# Editing a minibinder against a cell wall binding repeat protein

The starting design is a helical, 66-residue minibinder lying across loops of a cell wall binding repeat-containing protein from Lachnoclostridium.

Target, possibly a single domain: MRWKKLRTAILAACMAGIAAAPAFADGYELDVSNLRWDTANGTAYWDGASDAVSYEVRLYMNGMPIADARTVSGTSCTFPGAMMGGSYTFQVRAVHDSTNKGEWESSEPWNISWADIGAMPEYSYYGNSSGGPGDPNASLSGSWVQDDIGWWYRNGDQTYPASCWQEIGGKWYYFNEYGYMVTGWVLSGGIWYYCGADGAMLTDTVTPDGYTVDGSGTWVQG

Starting binder: DDDEILSKVPEDLLEELYKEYKIHFRTEAMFDFMIPLVFVAKELGIEDKQAFVMAILNYSYPRKKQ

Predicted complex (target, then binder):
Amino acid sequence: MRWKKLRTAILAACMAGIAAAPAFADGYELDVSNLRWDTANGTAYWDGASDAVSYEVRLYMNGMPIADARTVSGTSCTFPGAMMGGSYTFQVRAVHDSTNKGEWESSEPWNISWADIGAMPEYSYYGNSSGGPGDPNASLSGSWVQDDIGWWYRNGDQTYPASCWQEIGGKWYYFNEYGYMVTGWVLSGGIWYYCGADGAMLTDTVTPDGYTVDGSGTWVQG
Amino acid sequence: DDDEILSKVPEDLLEELYKEYKIHFRTEAMFDFMIPLVFVAKELGIEDKQAFVMAILNYSYPRKKQ
């Protein structure tokens, strides 16, 4: 009798211990595991939790968060852009709902040596003029607007260019994803272009930092 | 030494870098922000480019959270 009760209690404690490891509370199974980098493409992978509806993922460089946590539905996340040098870790937690989330788990670091960026065109944040393009009397179909972030162009229908090139007053300008005019080097469609201090793309000239662009505005590599 | 590095950055440039930081942080495009910082370090004569990038991020993150 005592042995059967004791063995039952031990088995229950063992099963509770196994099933209730720190991440196995009563209710949902929300433990992630096997966090790993695919260093060929900068993709984070993990093994999912059976009760997860989604996962929250966040990326750290040298212990500094470099974005807010992202929600993904699968068990992988590719971080956009080329990874710079640094020590990269990602954290993941399983999410069942807004009040039922697993603990954050951390990856091993992926240490990346600084790439040789001497072959990349130079950027310049100096020489950004205090104004937009030098054409304040642009077409009646639109106008330049300046705010505390930068210059943008308001079309007559109140739309604005974003994530695109637009020709305004016979000159080409690049607008980022927020609609702000860009100065300096722009990587667009795999080709480097240079926008001068007034935002206009340079053509058939040497940039202020000493690089040659052709008649299409394309950087001519040496 | 972040403070030493930041002292080499003109105030108006630091404000422009902070504006770009906020946009790239929100859009999950921080690598597109960090690559140009290497060239900014070169323009400012800062040899330790990684230390410069980290100084800008360490300055910017607490400020954004305010």
């Amino acid at each position: 009798m005592r042995w059967k009760k004791l063995r039952t209690a031990i088995l229950a404690a063992c099963m509770a211990g196994i099933a209730a490891a720190p991440a196995f509370a009563d209710g949902y199974e929300l433990d992630v595991s096997n966090l790993r980098w695919d260093t060929a493409n900068g993709t984070a992978y993990w093994d999912g939790a059976s009760d997860a509806v989604s996962y929250e993922v966040r990326l750290y460089m040298n212990g500094m968060p470099i974005a807010d946590a992202r929600t993904v539905s699968g068990t992988s996340c590719t971080f956009p852009g080329a990874m710079m040098g640094g020590s990269y870790t990602f954290q993941v937690r399983a999410v069942h709902d807004s009040t039922n989330k697993g603990e954050w788990e951390s990856s091993e670091p992926w240490n990346i040596s600084w790439a040789d960026i001497g072959a990349m065109p130079e950027y310049s944040y100096y020489g950004n003029s205090s104004g937009g393009p030098g054409d304040p009397n642009a077409s009646l179909s639109g106008s330049w607007v300046q705010d505390d972030i930068g210059w943008w162009y308001r079309n007559g229908d109140q739309t604005y260019p974003a994530s695109c090139w637009q020709e305004i007053g016979g000159k080409w300008y690049y607008f980022n994803e927020y609609g702000y005019m860009v100065t300096g080097w722009v990587l667009s469609g795999g080709i480097w272009y240079y926008c001068g201090a007034d935002g206009a793309m340079l053509t058939d000239t040497v940039t202020p930092d000493g690089y040659t662009v052709d008649g299409s505005g394309t950087w001519v590599q040496g | 030494d972040d403070d030493e590095i930041l002292s080499k950055v003109p105030e108006d440039l630091l404000e422009e870098l902070y504006k770009e930081y906020k946009i790239h942080f929100r859009t999950e495009a921080m690598f597109d922000f960090m690559i140009p910082l290497v060239f900014v370090a070169k323009e400012l004569g800062i040899e330790d480019k990684q230390a410069f990038v980290m100084a800008i991020l360490n300055y910017s993150y607490p400020r954004k959270k305010q």

The binder's helices 3 and 4 cover a hydrophobic patch including the target's Met61, Met64, Ile66, Met84 and Trp114, with helix 2 alongside. Every structure and binding effect here comes from computation rather than experiment. Each design edits the parent, the best binder so far.

## Helix 3 and the hydrophobic patch

Binder Phe31 contacts the target's Leu59, Ile66, Ala82 and Tyr88, while binder Met34 meets target Met61 and Met84. What do F31E and M34L do?

Prediction: Computed binding goes down, and no reliable pose emerges. A charge among nonpolar groups may be costly, as may leucine's shorter reach.

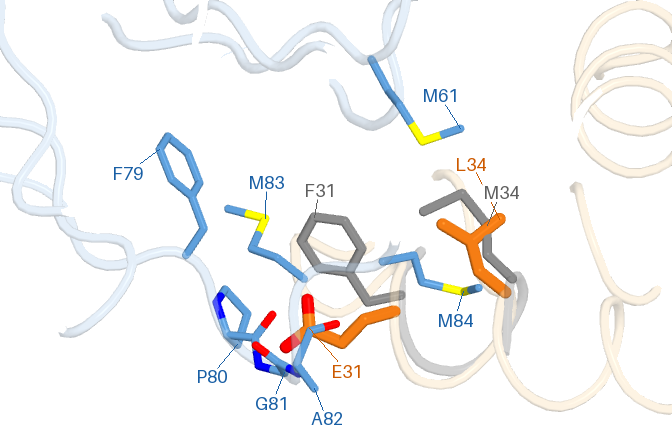
F31E and M34L overlaid on the parent's pose near target Met61 and Met84, with old side chains gray, new ones orange and target residues blue. Only one of the repeated predictions is pictured each time, with dashes for its possible hydrogen bonds; the text follows the consensus of the predictions, so the two can differ.

What if M34L comes with V40L, where valine grazes the target's Tyr125?

Prediction: The pair impairs binding, leaving the pose uncertain. Suspicion falls on the repeated M34L, though it is never tested alone.

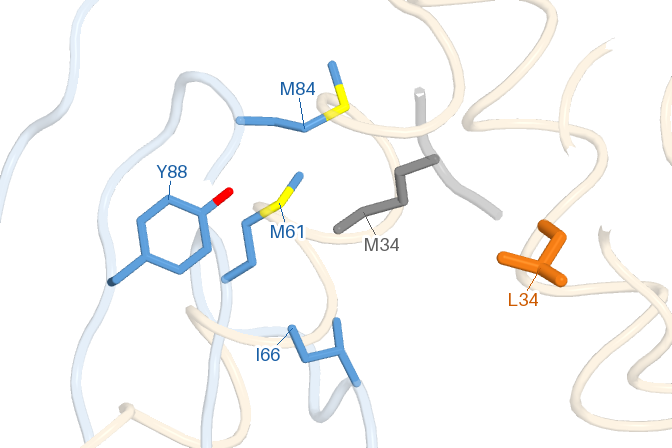
M34L on the parent's pose, near target Met61 and Met84.

Binder Tyr61 rests on the target's Met64 and Pro65. How does Y61F fare with F31W, in the hydrophobic patch?

Prediction: The edits are damaging, and placement is unresolved. Tryptophan may be too bulky, or the lost hydroxyl may matter.

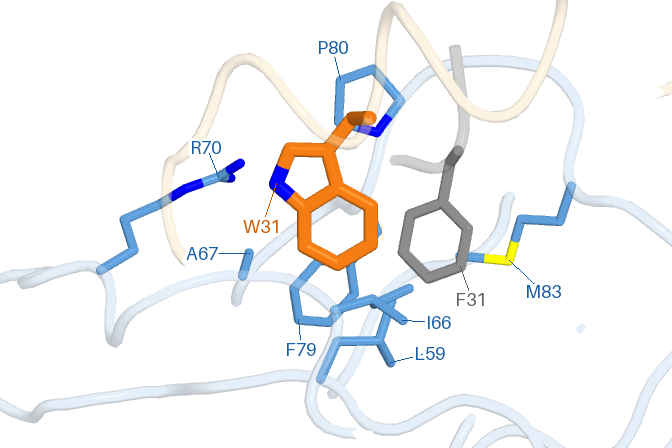
F31W near target Leu59 and Ile66.

## Around the target's Pro65–Arg70 stretch

Binder Phe25 lies against target Ile66, Ala67 and Asp68; binder Ile23 has no stable contact. What follows from F25R and I23L?

Prediction: Computed binding falls, without a dependable pose. Arginine could pair with aspartate, but probably covers this loop less well than a ring.

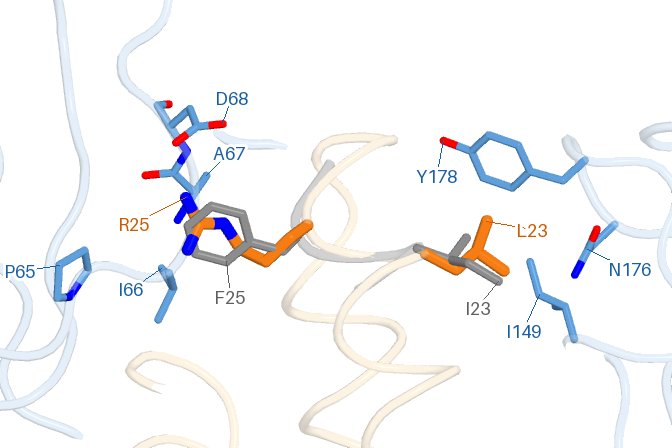
F25R and I23L on the parent's pose, near target Ile66, Asp68 and Ile149.

Binder Glu28 forms a salt bridge with target Arg70, and binder Ile35 touches target Met120. What about E28A with I35T?

Prediction: Binding is impaired and the pose unsettled. Both side chains shrink, perhaps giving up contacts without supplying replacements.

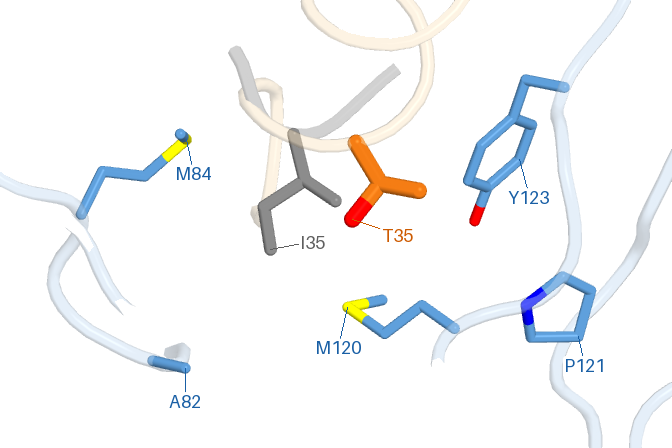
I35T on the parent's pose, near target Met120.

Binder Gln50 hydrogen-bonds to target Trp114. What happens when Q50E joins F25W, on the target's Ile66–Asp68 loop?

Prediction: Computed binding goes up, and this becomes the parent. In a shifted pose, Trp25 adds contact with target Pro65 and a hydrogen bond to Asp68. Glu50 keeps its bond to target Trp114 and adds one to Asn62. Either edit could explain the gain.

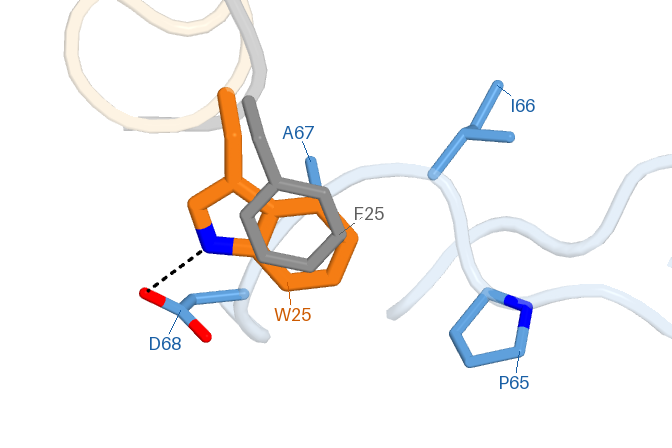
F25W beside target Pro65–Asp68, with the old binder overlaid on the new pose.

Binder Phe39 now lacks a steady partner. What does F39D do alongside W25L, which replaces the ring on that loop?

Prediction: The combination is damaging, with no trustworthy pose. Leucine offers less surface than tryptophan and no side-chain hydrogen bond, a plausible cause.

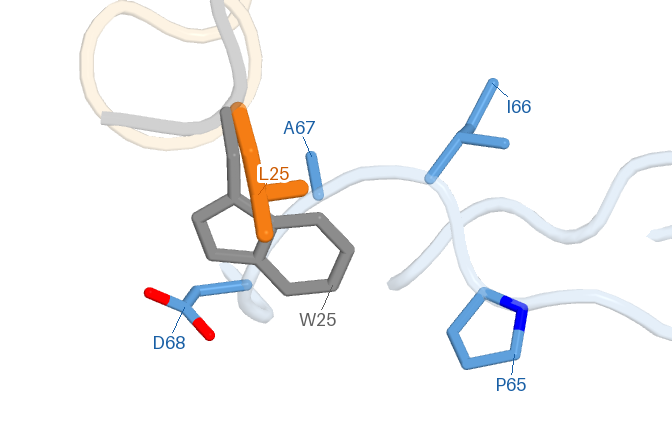
W25L on the parent's pose, beside target Pro65–Asp68.

## Facing the target's Pro80–Met84 loop

Binder Phe31 and Met34 both now touch target Met84, among other hydrophobic residues. How do F31V and M34I fare?

Prediction: Computed binding drops sharply, and placement is uncertain. These β-branched residues suit helices less well and may fit the patch poorly.

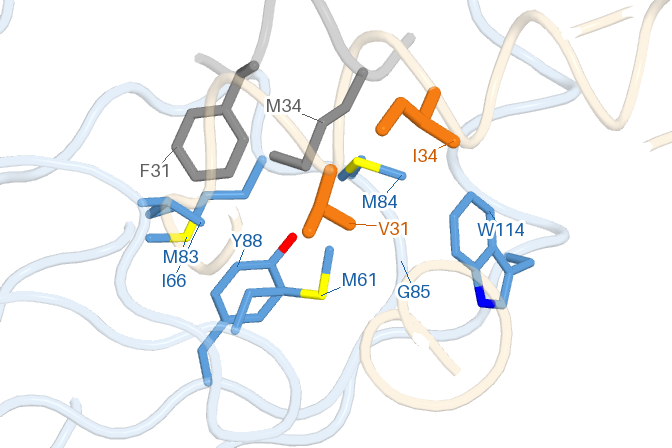
F31V and M34I on the parent's pose, near target Ile66 and Met84.

Binder Glu28 still pairs with target Arg70, binder Ile35 touches target Tyr123, and binder Lys65 has no stable contact. What comes of E28G, I35R and K65Q?

Prediction: The trio is advantageous and is carried forward. The binder shifts, Gly28 grazes target Pro80, and Gln65 stays free. Arg35 lies against target Met84 and hydrogen-bonds to the Ala82 backbone. Its long stem and polar tip may suit this loop; the salt bridge is evidently dispensable.

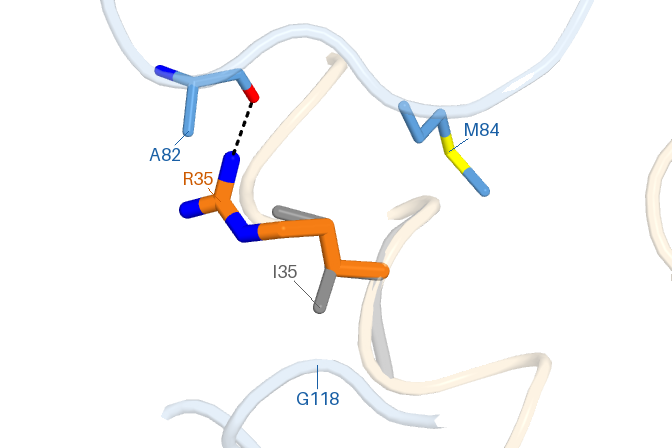
I35R near target Ala82 and Met84, with the old binder on the new pose.

Binder Met34 now touches target Ile66 as well as Met61 and Met84. What results from M34R with F39Y, at a position lacking steady contact?

Prediction: Binding is severely impaired, and no clear pose forms. Burying a charge in the hydrophobic patch is the likeliest explanation.

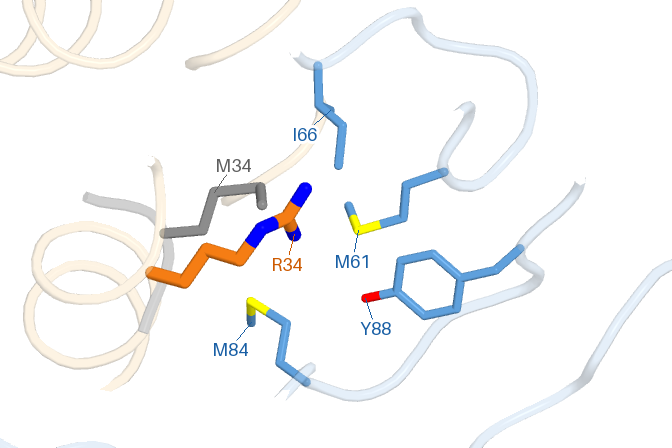
M34R on the parent's pose, near target Met61, Ile66 and Met84.

Binder Phe31 sits between target Ile66 and Met84, whereas binder Pro36 has no regular partner. What about F31Y with P36M?

Prediction: The edits are tolerated, with little change, and the parent stays. Tyr31 keeps target Ile66 and Tyr88 but trades Leu59 and Met84 for Pro80–Ala82, perhaps an even exchange. Met36 finds no partner.

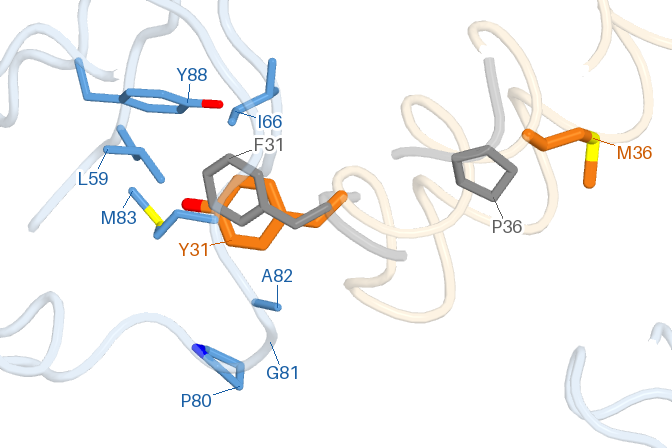
F31Y and P36M, with target Ile66, Pro80–Met83 and Tyr88.

Binder Leu57 rests on target Met64. What happens when L57I accompanies F31G, removing the ring from the patch?

Prediction: Computed binding rises, giving a new parent. The pose shifts, and Ile57 adds target Met61. Gly31 makes backbone-to-backbone hydrogen bonds with target Gly81 and Ala82, and binder Asp32 makes another with Gly81. Having no side chain probably lets the backbones approach, which valine or glutamate might obstruct.

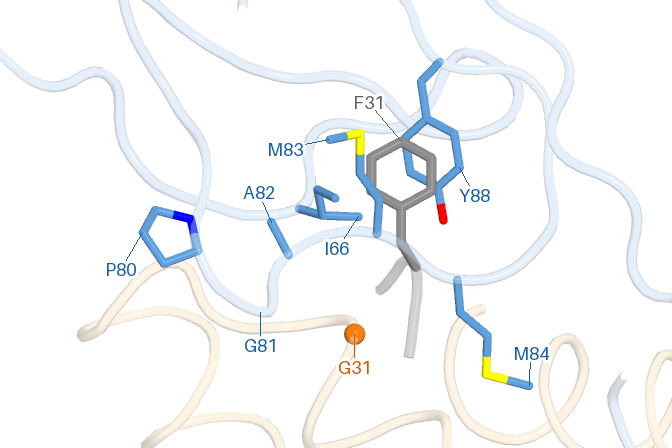
F31G beside target Pro80–Met84.

## Helix 4 and the surrounding contacts

Binder Ala29 touches target Gly81, binder Asn58 brushes target Met64, and binder Lys22 has no steady contact. What do K22R, A29G and N58K do?

Prediction: They are strongly damaging. Arg22 stays free, Lys58 still brushes Met64, and Gly29 only grazes target Pro80. As the pose shifts, Gly31 loses its bond to target Ala82, and Arg35 loses the one it now makes to the Met83 backbone. New contacts elsewhere apparently cannot compensate.

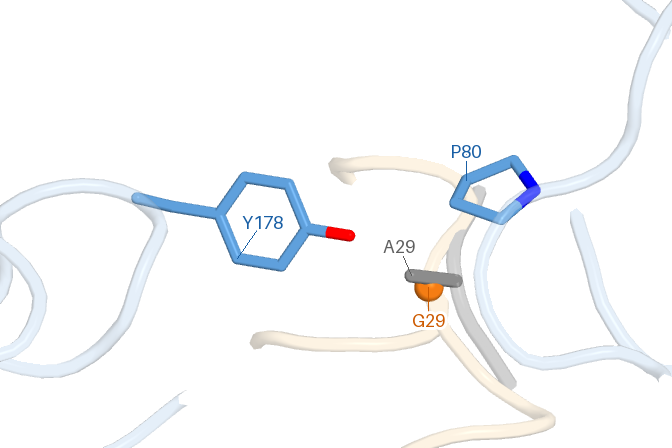
A29G near target Pro80, with the old binder on the new pose.

Suppose N58K, beside target Met64, comes instead with D48N, at a loop position without stable contact. What then?

Prediction: Computed binding goes down steeply. Neither new residue holds the target, and the shifted binder loses both backbone bonds to target Gly81. N58K is the shared suspect, but its own contacts do not explain the loss.

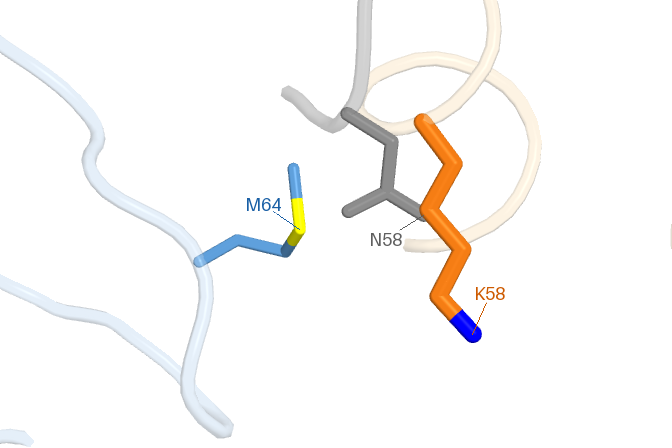
N58K near target Met64.

Binder Trp25 covers target Pro65–Asp68, while binder Val40 has no steady partner. How do W25I and V40I fare?

Prediction: Binding is greatly impaired. The pose moves and Ile40 stays free. Ile25 loses target Pro65, although its backbone bonds to Asp68, and Arg35 loses its bond to target Met83. Again, a large ring seems to suit position 25.

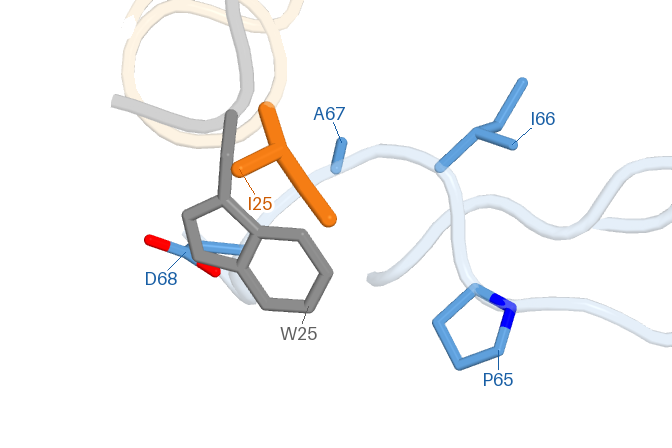
W25I beside target Pro65–Asp68, with the old binder on the new pose.

Binder Pro36 now touches target Leu187, and binder Ile57 meets target Met61 and Met64. What follows from P36E and I57L?

Prediction: The pair improves binding and becomes the parent. In an adjusted pose, Glu36 hydrogen-bonds to target Tyr125, while Leu57 keeps both methionines. The new bond may help, as may two residues that favor helices more.

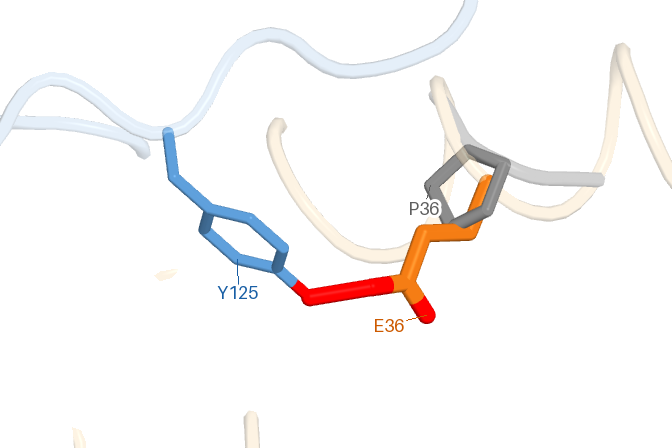
P36E near target Tyr125, with the old binder on the new pose.

Binder Ile23 now touches target Ile149, and binder Glu50 and Val53 hold target Trp114. What about I23M, E50F and V53D?

Prediction: Computed binding plunges, leaving no credible pose. Phenylalanine cannot keep Glu50's hydrogen bond, and aspartate puts charge against the indole ring; either could contribute.

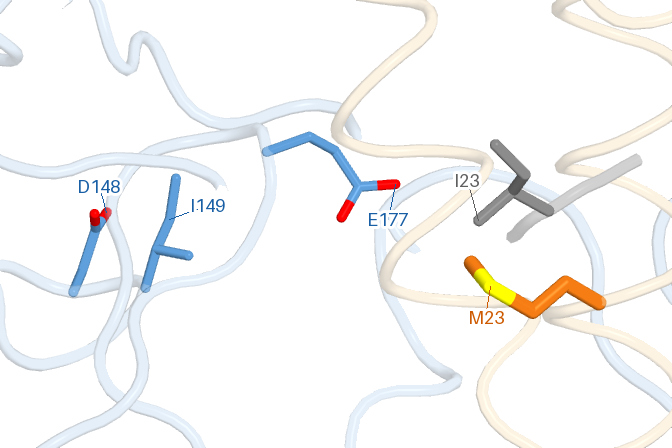
I23M near target Ile149.

Binder Glu36 bonds to target Tyr125, binder Val38 touches target Met84, and binder Phe39 meets target Glu122. What do E36I, V38I and F39W do?

Prediction: Computed binding barely moves, so the parent stays. Ile38 and Trp39 keep the same partners, while Ile36 only grazes target Met120. The Tyr125 bond therefore seems nonessential.

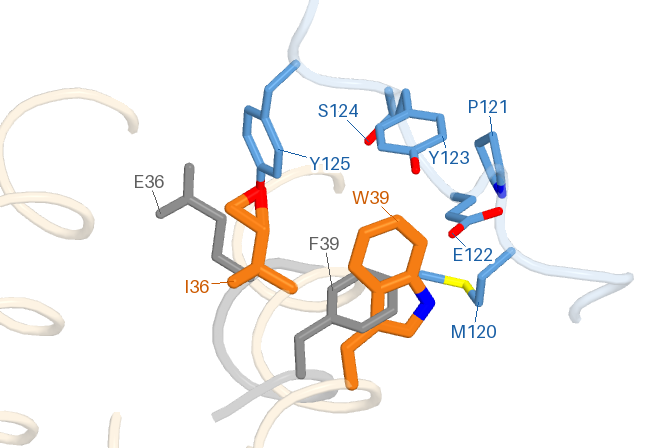
F39W and E36I near target Met120–Tyr125.

## What this target wants

The best design carries F25W, E28G, F31G, I35R, P36E, Q50E and K65Q. It has a confidently modelled interface and far better predicted binding than the start.

Final binder: DDDEILSKVPEDLLEELYKEYKIHWRTGAMGDFMRELVFVAKELGIEDKEAFVMAILNYSYPRKQQ

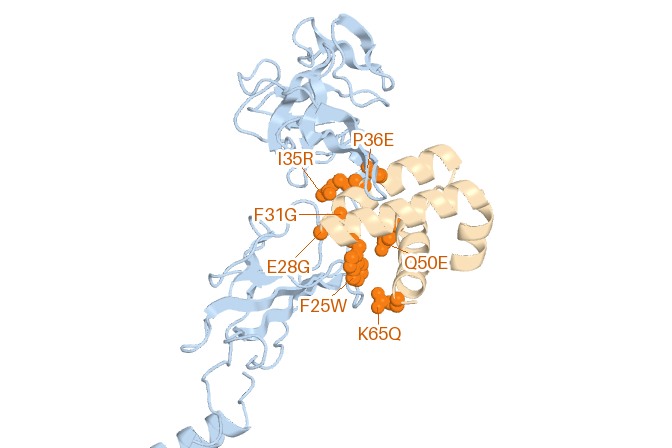
The final complex, with the target pale blue, the binder pale orange and side chains that differ from the start as orange spheres.

Since edits came in groups, individual credit is inferred. The predictions favor tryptophan at binder position 25, covering target Pro65–Asp68, and glycine at 31 with arginine at 35, bonding to the target's Gly81–Met83 backbone. They favor keeping binder Met34, Met54, Leu57 and Tyr61 over the target's methionines, and a hydrogen-bond acceptor at 50 with a nonpolar residue at 53 against target Trp114. Binder positions 36, 38 and 39 appear more permissive.

Avoid aliphatic or charged replacements for binder Trp25, branched or charged ones for Met34, lysine at 58, and changes that pull the binder's backbone away from target Gly81 and Ala82.